The target was the anti-sigma factor antagonist from an Armatimonadota bacterium.

Target sequence: MTVKLRDATGVAVIEPEGRLDARTAGALRRRLKDLIEGGRHQIVADLRRVEFVDSVGLAALVSGLKLARTHAGDLRLAALQDPVRMIFEITRLYRTFDIHEDPADAVEAFARSMAPRPHAAGVQSVARA

Starting minibinder sequence: SKEKAIELLSEALTLFIEFADDVLEDGDEGDLKELEEIAKKLNEFKRKMVGKDTSESDEELIEDIKDLIKYIGKVWRKFKRKRRRRRRRRRR

This is the structural model for those sequences.
């Protein structure tokens, strides 16, 4: 499994591809952990090239989400393919993750909630249901 | 009912995700194979709920999911005991 990383205005965008399952989840989990512990707490997983996600793959994503939030960040998802959406609906994780059609929208959502983060001011995420 | 089966599957997936996170952190090859086998079972249940397969009644599906929930709990407790013994040995 290849996990590309790019920077978009201080947001880390990872681009996994293929399958998120028992054989690949460990590598993804480790990549997310390394990013977060290395200081990158605002992460978008662009899933455009991900064709399959099972419950082990979900565990890696949930692990990354929890860890990012422990560091006052978030793991947001983008570009879910239709077959992949089903497991998020059954697990009700679509309410737990901030999910966008386009990774650029997820990146913009970080900018809206963080910078110019007026001290103490809250912002509503328009992407949450 | 179908609604009950969906509720149980959601519970099973939620439980399994927590177990899988533990295994991905500290599991060995055998633990990872166990994850893969359980994930296959969960995917089979998912398919049965969205498909038109009527070879299994809602009652049978519900019982099978309940059994899997119990199995996940049992395997997870075994894994936690194994992890605790390994951590104690490393600390000496």
């Amino acid at each position: 499994m290849t996990v590309k990383l790019r920077d978009a205005t201080g947001v880390a965008v990872i681009e996994p591809e293929g399958r998120l399952d028992a054989r690949t989840a460990g590598a993804l989990r480790r990549r997310l952990k390394d990013l977060i512990e290395g200081g990158r707490h605002q992460i978008v997983a662009d899933l455009r090239r991900v064709e399959f996600v099972d419950s082990v793959g979900l565990a890696a994503l949930v692990s990354g989400l929890k860890l990012a939030r422990t560091h006052a960040g978030d793991l947001r998802l983008a570009a879910l393919q239709d077959p992949v959406r089903m497991i998020f609906e059954i697990t009700r994780l679509y309410r737990t993750f901030d999910i966008h059609e386009d990774p650029a929208d997820a990146v913009e959502a970080f900018a809206r909630s963080m910078a110019p983060r007026p001290h103490a001011a809250g912002v509503q995420s328009v992407a949450r249901a | 009912s179908k609604e009950k089966a969906i509720e149980l599957l959601s519970e099973a997936l939620t439980l399994f995700i927590e177990f899988a996170d533990d295994v991905l952190e500290d599991g060995d090859e055998g633990d990872l194979k166990e994850l893969e086998e359980i994930a296959k079972k969960l995917n089979e249940f998912k398919r049965k709920m969205v498909g038109k397969d009527t070879s299994e009644s809602d009652e049978e599906l519900i019982e099978d999911i309940k059994d899997l929930i119990k199995y996940i709990g049992k395997v997870w407790r075994k894994f936690k005991r194994k992890r605790r013994r390994r951590r104690r040995r490393r600390r000496r």

Every structure and every change in binding described here was predicted, not measured.

The first variant changed L to V at position 35, in the binder's second helix, where the leucine rested against target V56. Next to the parent sequence, meaning the best design so far, it was predicted to bind far worse and was dropped. Valine still reached V56, but binder S10 and L13 lost their contacts with target I90. A shorter, beta-branched side chain may have altered how the helices sat.

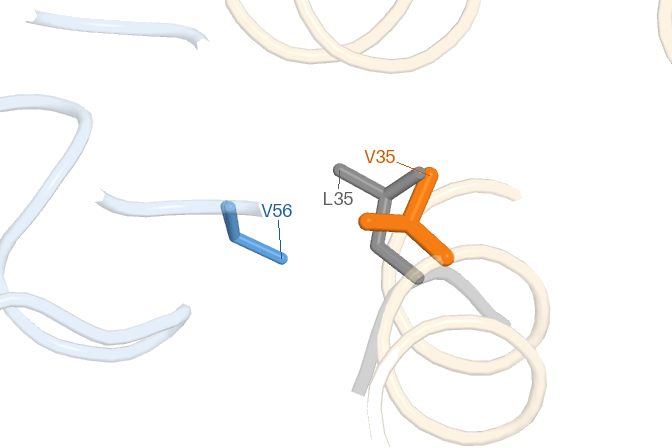
L to V at position 35 beside target V56, with the old side chain gray, the new one orange and the target blue. Only one of the repeated predictions is pictured each time, with dashes for its possible hydrogen bonds; a bond that most other predictions lack is treated as absent in the text.

Next came L to W at position 9, A to Y at 20, E to Q at 25 and K to F at 46. On the target, binder L9 had touched I90, A20 had grazed A59, E25 had paired with R29, and K46 had lain against M86 and I90. The predicted outcome was a large loss, so the parent sequence stayed. In a shifted pose, W9 met target S55 and T91, Y20 met R29 and F46 met I87, while Q25 held no steady contact. Added bulk and the lost salt bridge could both have contributed.

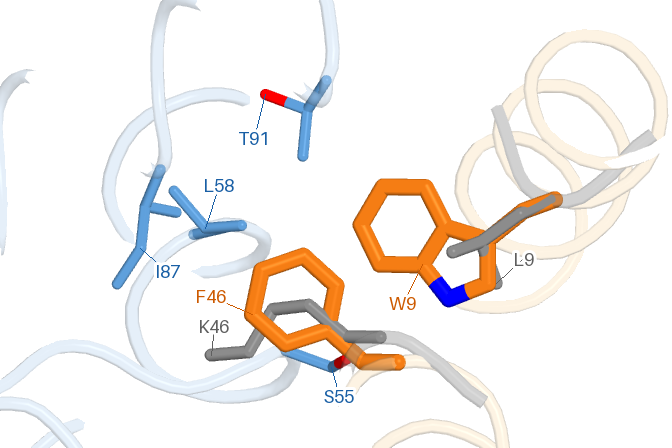
K to F at 46 and L to W at 9 with target S55, L58, I87 and T91, the old binder overlaid on the new pose.

L to W at position 24 replaced a first-helix residue that touched target A25, R29 and V56. The mutation was predicted to be detrimental and was not kept. Tryptophan added target G26, A59 and A60, but the binder shifted, and its L9, S10 and L13 let go of target I90. The large ring apparently gained local contacts at the expense of distant ones.

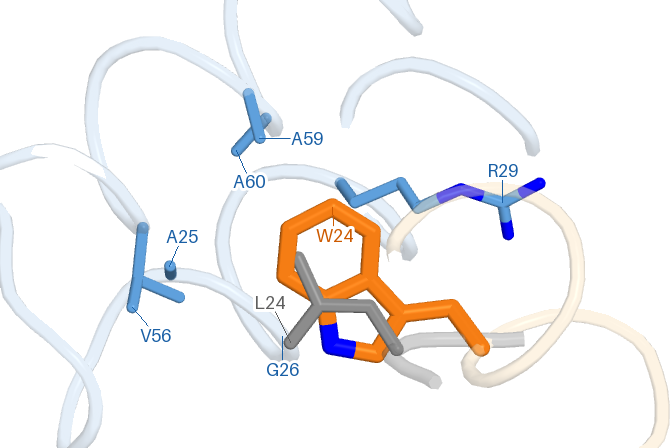
L to W at 24 with target A25, G26, R29, V56, A59 and A60.

Another variant combined S to V at position 10, F to M at 16, I to V at 17 and K to F at 46. S10 had hydrogen-bonded to the backbone of target I90, F16 had covered target S55 and V56, and I17 had met L58, A59 and V62. These mutations gave a badly compromised modelled affinity and were discarded. The pose moved, with V10 and F46 touching target T91. M16 kept both neighbours, but V10 lost the hydrogen bond and V17 no longer reached L58, plausibly loosening the first helix's hold.

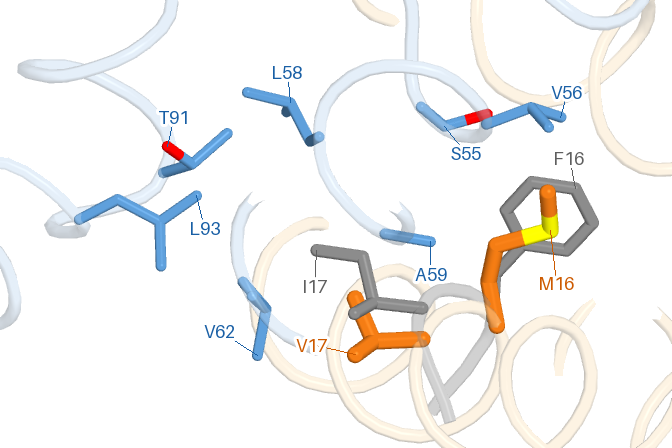
I to V at 17 and F to M at 16 near target S55, V56, L58, A59 and V62.

Then came S to I at position 10, I to V at 17, D to N at 21 and E to R at 36. Binder D21 had formed a salt bridge with target R29 and a hydrogen bond with S63, and E36 had touched target A22. The mutations sharply reduced predicted affinity and were set aside. No reliable pose emerged, so neutralising the partner of R29 was only one possible cause.

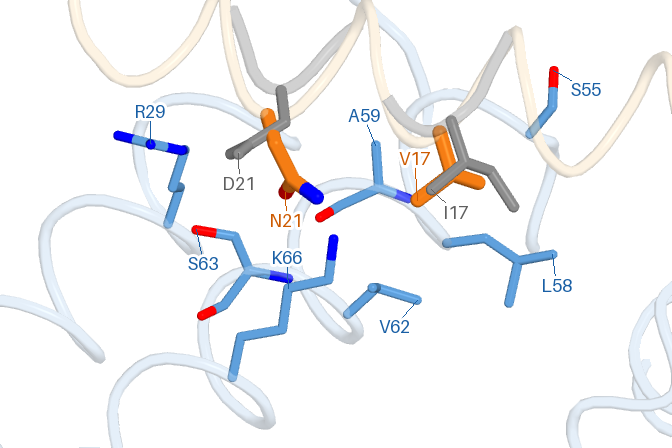
I to V at 17 and D to N at 21, overlaid on the parent pose, near target R29, A59, V62 and S63.

The next variant carried F to T at position 16, A to V at 20, A to T at 39 and L to Q at 42. Apart from F16, these residues had only brushed the target, around D54 to V56 and A59. The prediction flagged an affinity loss, and the parent sequence stood. V20 packed against target V56 and A59, T39 met D54, and Q42 hydrogen-bonded to S55, but T16 kept only S55. The new contacts perhaps could not make up for the aromatic ring.

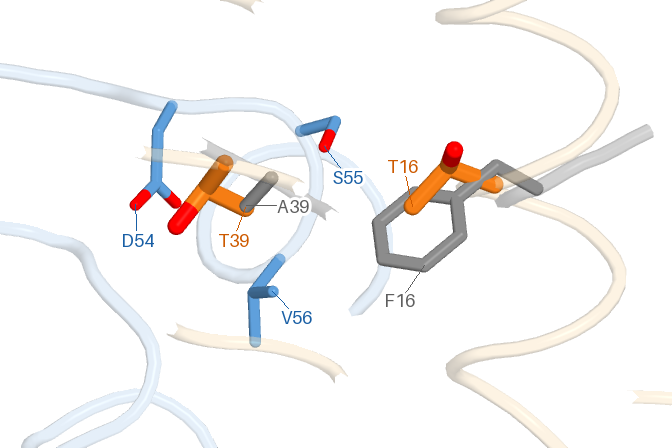
A to T at 39 and F to T at 16 with target D54, S55 and V56.

F to Q at position 16 was tried with E to W at 18, L to Y at 35 and K to W at 46. E18 had no steady partner, whereas the others had covered target S55, V56, M86 and I90. Beside the parent sequence, this variant was expected to bind far worse and was dropped. It could not be placed with confidence, so contacts offered no explanation.

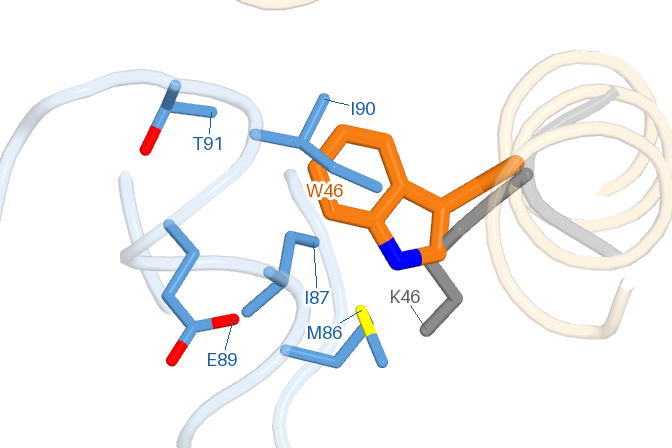
K to W at 46, overlaid on the parent pose, with target M86, I87, E89, I90 and T91.

F to Y at position 16 came with A to L at 20, L to F at 24 and V to A at 50. The first three sites had faced the target around V56 and A59, and V50 had touched target M86. The computed outcome was a large loss, leaving the parent sequence in place. The pose was uncertain, though enlarging three residues on one helix face might have crowded the interface.

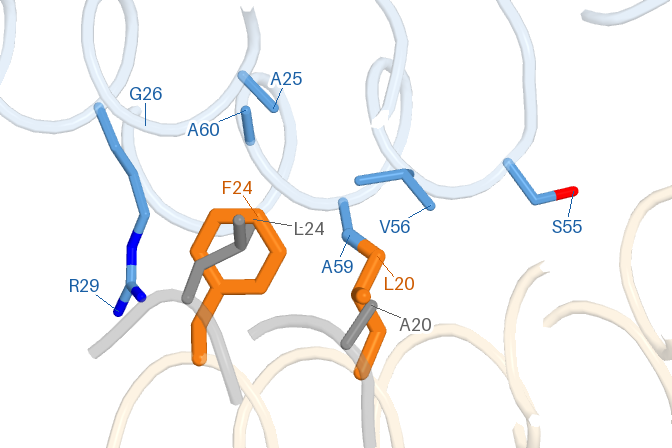
L to F at 24 and A to L at 20 near target A25, R29, V56 and A59.

F to P at position 16 was combined with E to K at 18, A to W at 20 and E to L at 36, altering residues beside target S55, V56, A59 and A22. The set was predicted to be highly detrimental and was not kept. No dependable pose was found, but proline lacks the backbone NH that a helix uses and may have disrupted the first helix.

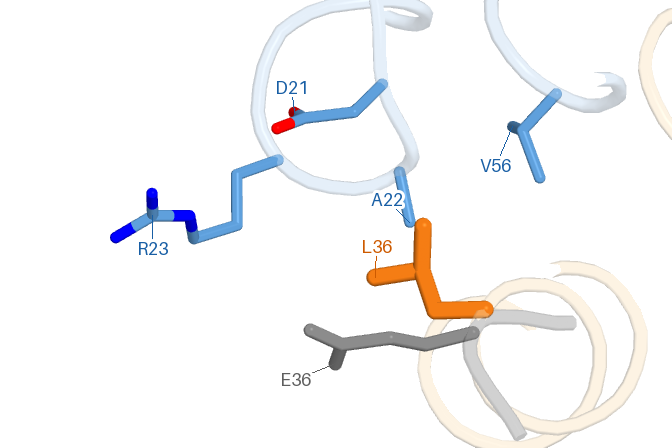
E to L at 36, overlaid on the parent pose, with target D21, A22, R23 and V56.

E to D at position 18 shortened a first-helix side chain that had no lasting target contact. Modelled affinity was essentially conserved, and the parent sequence was retained. D18 formed a salt bridge with target K66, but such pairs often barely repay the cost of shedding water, which may have been the case here.

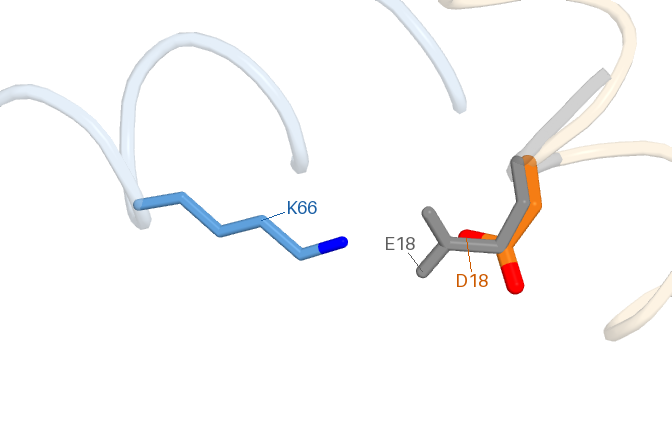
E to D at 18 with target K66.

The following variant made I to K at position 6, I to F at 17, L to D at 24 and V to L at 50. I6 had no steady contact, while I17 had touched target L58, A59 and V62, L24 had touched A25, R29 and V56, and V50 had touched M86. The mutations boosted predicted affinity, and this became the parent sequence. F17 additionally reached target L93 and L50 reached I90, while D24 kept only R29 and K6 grazed I90 and R92. The pose shifted, giving salt bridges from binder E3 to target R92 and binder D21 to target K66, although S10 and D21 lost their hydrogen bonds. Fuller hydrophobic packing was a plausible cause, but no single mutation could be credited.

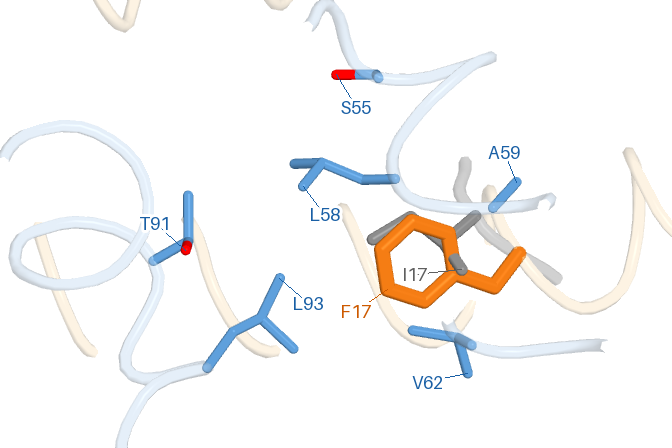
I to F at 17 with target S55, L58, A59, V62, T91 and L93.

K to M at position 46 replaced a lysine that by now hydrogen-bonded to target S55 and lay against I87 and I90. The prediction flagged an affinity gain, and the mutation was carried forward. Methionine packed against target D54, S55, I87 and I90, and hydrogen bonds appeared from binder D21, A39 and N43 to target S63, S55 and D54, respectively. A flexible, uncharged chain probably suited the two isoleucines better than a charged one.

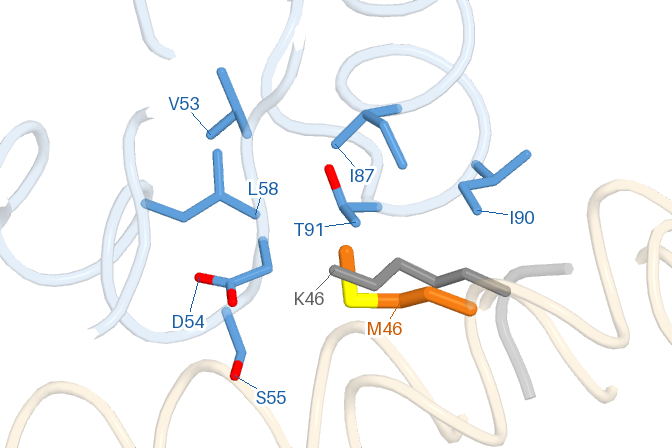
K to M at 46 near target D54, S55, I87 and I90.

A to S at position 39 altered a residue whose backbone hydrogen-bonded to target S55. The variant was predicted to bind about as well as the parent sequence and was not adopted. Serine only skimmed target S55 and V56, while binder L9 picked up target T91, so the small changes may have cancelled.

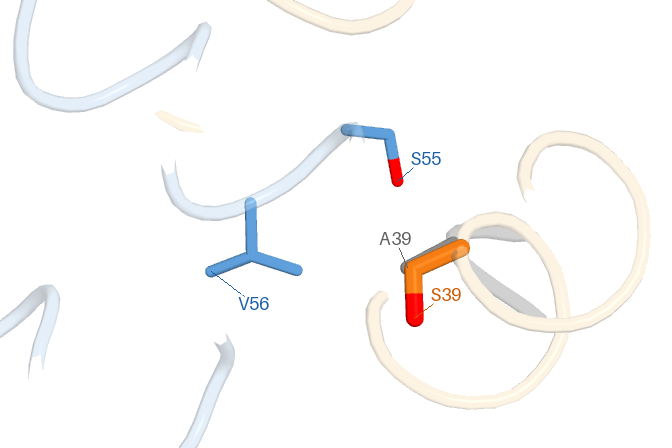
A to S at 39 with target S55 and V56.

F to G at position 17 removed the ring lying against target L58, A59, V62 and L93. The computed outcome was a loss, and F17 stayed. Glycine barely reached A59, and new contacts elsewhere, including a salt bridge from binder E7 to target R92, did not compensate. The hydrophobic patch probably needed filling, and glycine may also have weakened the helix.

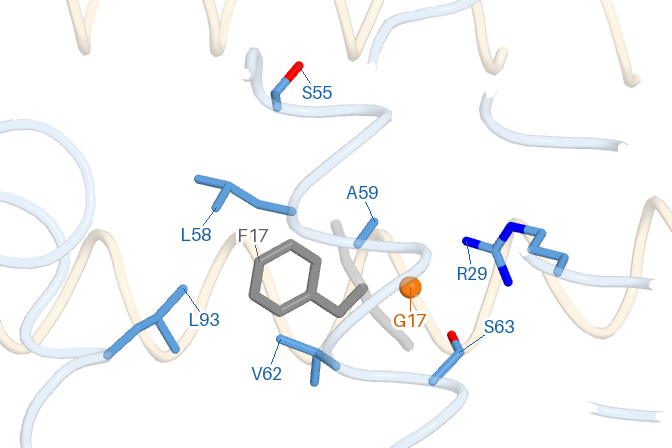
F to G at 17 near target L58, A59, V62 and L93.

Another variant joined E to I at position 7, L to I at 13, D to E at 21 and M to L at 46. E7 had grazed target R92, L13 had touched T91, D21 had held R29, K66 and S63, and M46 had spanned D54, S55, I87 and I90. The set was predicted to be detrimental and was dropped. I7 still grazed R92, I13 moved to target S55, L46 lost S55, and E21 kept only K66. The longer acid may have fitted that polar cluster poorly, though its effect was not isolated.

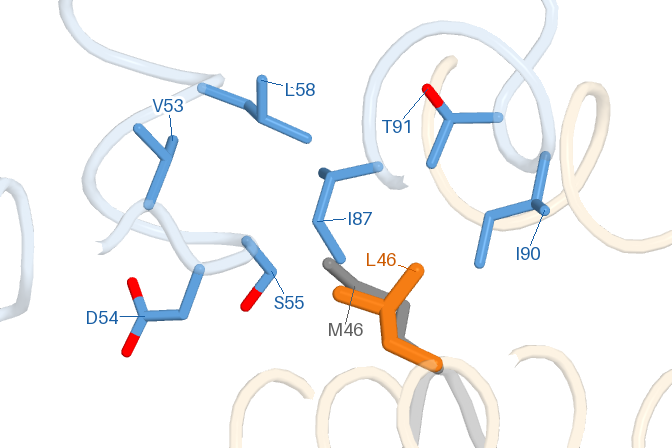
M to L at 46 near target D54, S55, I87 and I90.

F to L at position 16 was tried with F to M at 17, D to E at 24 and N to L at 43. F16 had touched target S55, F17 had filled the hydrophobic patch, D24 had brushed target R29, and N43 had hydrogen-bonded to target D54 and S55. Modelled affinity was severely compromised, and the variant was discarded. No trustworthy pose emerged, but removing both rings and the hydrogen-bonding amide could have undermined both helices' contacts.

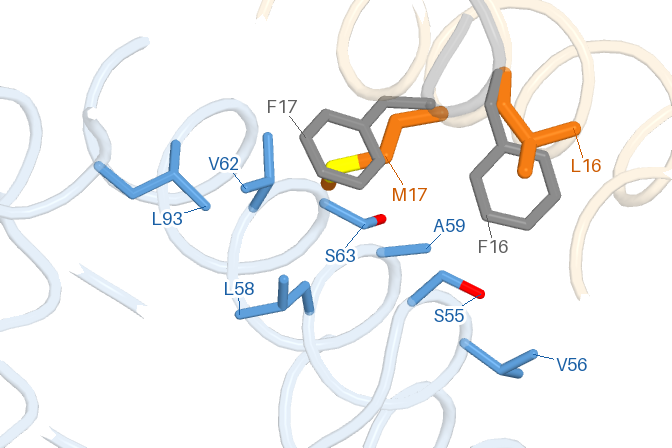
F to M at 17 and F to L at 16, overlaid on the parent pose, near target S55, L58, A59, V62 and L93.

The best design therefore carried I to K at position 6, I to F at 17, L to D at 24, K to M at 46 and V to L at 50. It was predicted to bind far better than the start, with a confidently modelled interface.

Final sequence: SKEKAKELLSEALTLFFEFADDVDEDGDEGDLKELEEIAKKLNEFMRKMLGKDTSESDEELIEDIKDLIKYIGKVWRKFKRKRRRRRRRRRR

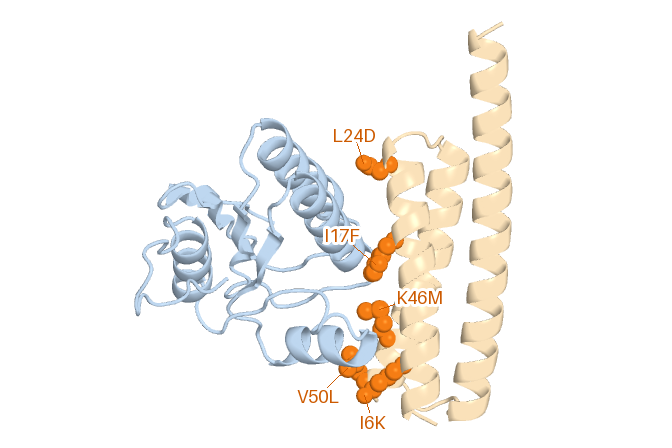
The final complex, with the target pale blue, the binder pale orange and side chains that differ from the start as orange spheres.

The predictions favored a binder that covered two hydrophobic patches: an aromatic residue at position 17 against target L58, A59, V62 and L93, and methionine at 46 with leucine at 50 over target M86, I87 and I90. Single mutations supported the choices at 17 and 46. Around these, the favored design used short polar side chains, with binder D21 engaging target R29, S63 and K66, and binder N43 engaging target D54 and S55. Binder E3 paired with target R92, and binder L13 and F16 rested on target T91 and S55.

The predictions disfavored glycine at binder position 17, tryptophan at 24 and valine at 35. Every variant that replaced F16 or D21, enlarged A20 or put an aromatic residue at 46 also fared worse, although those mutations were never tested alone.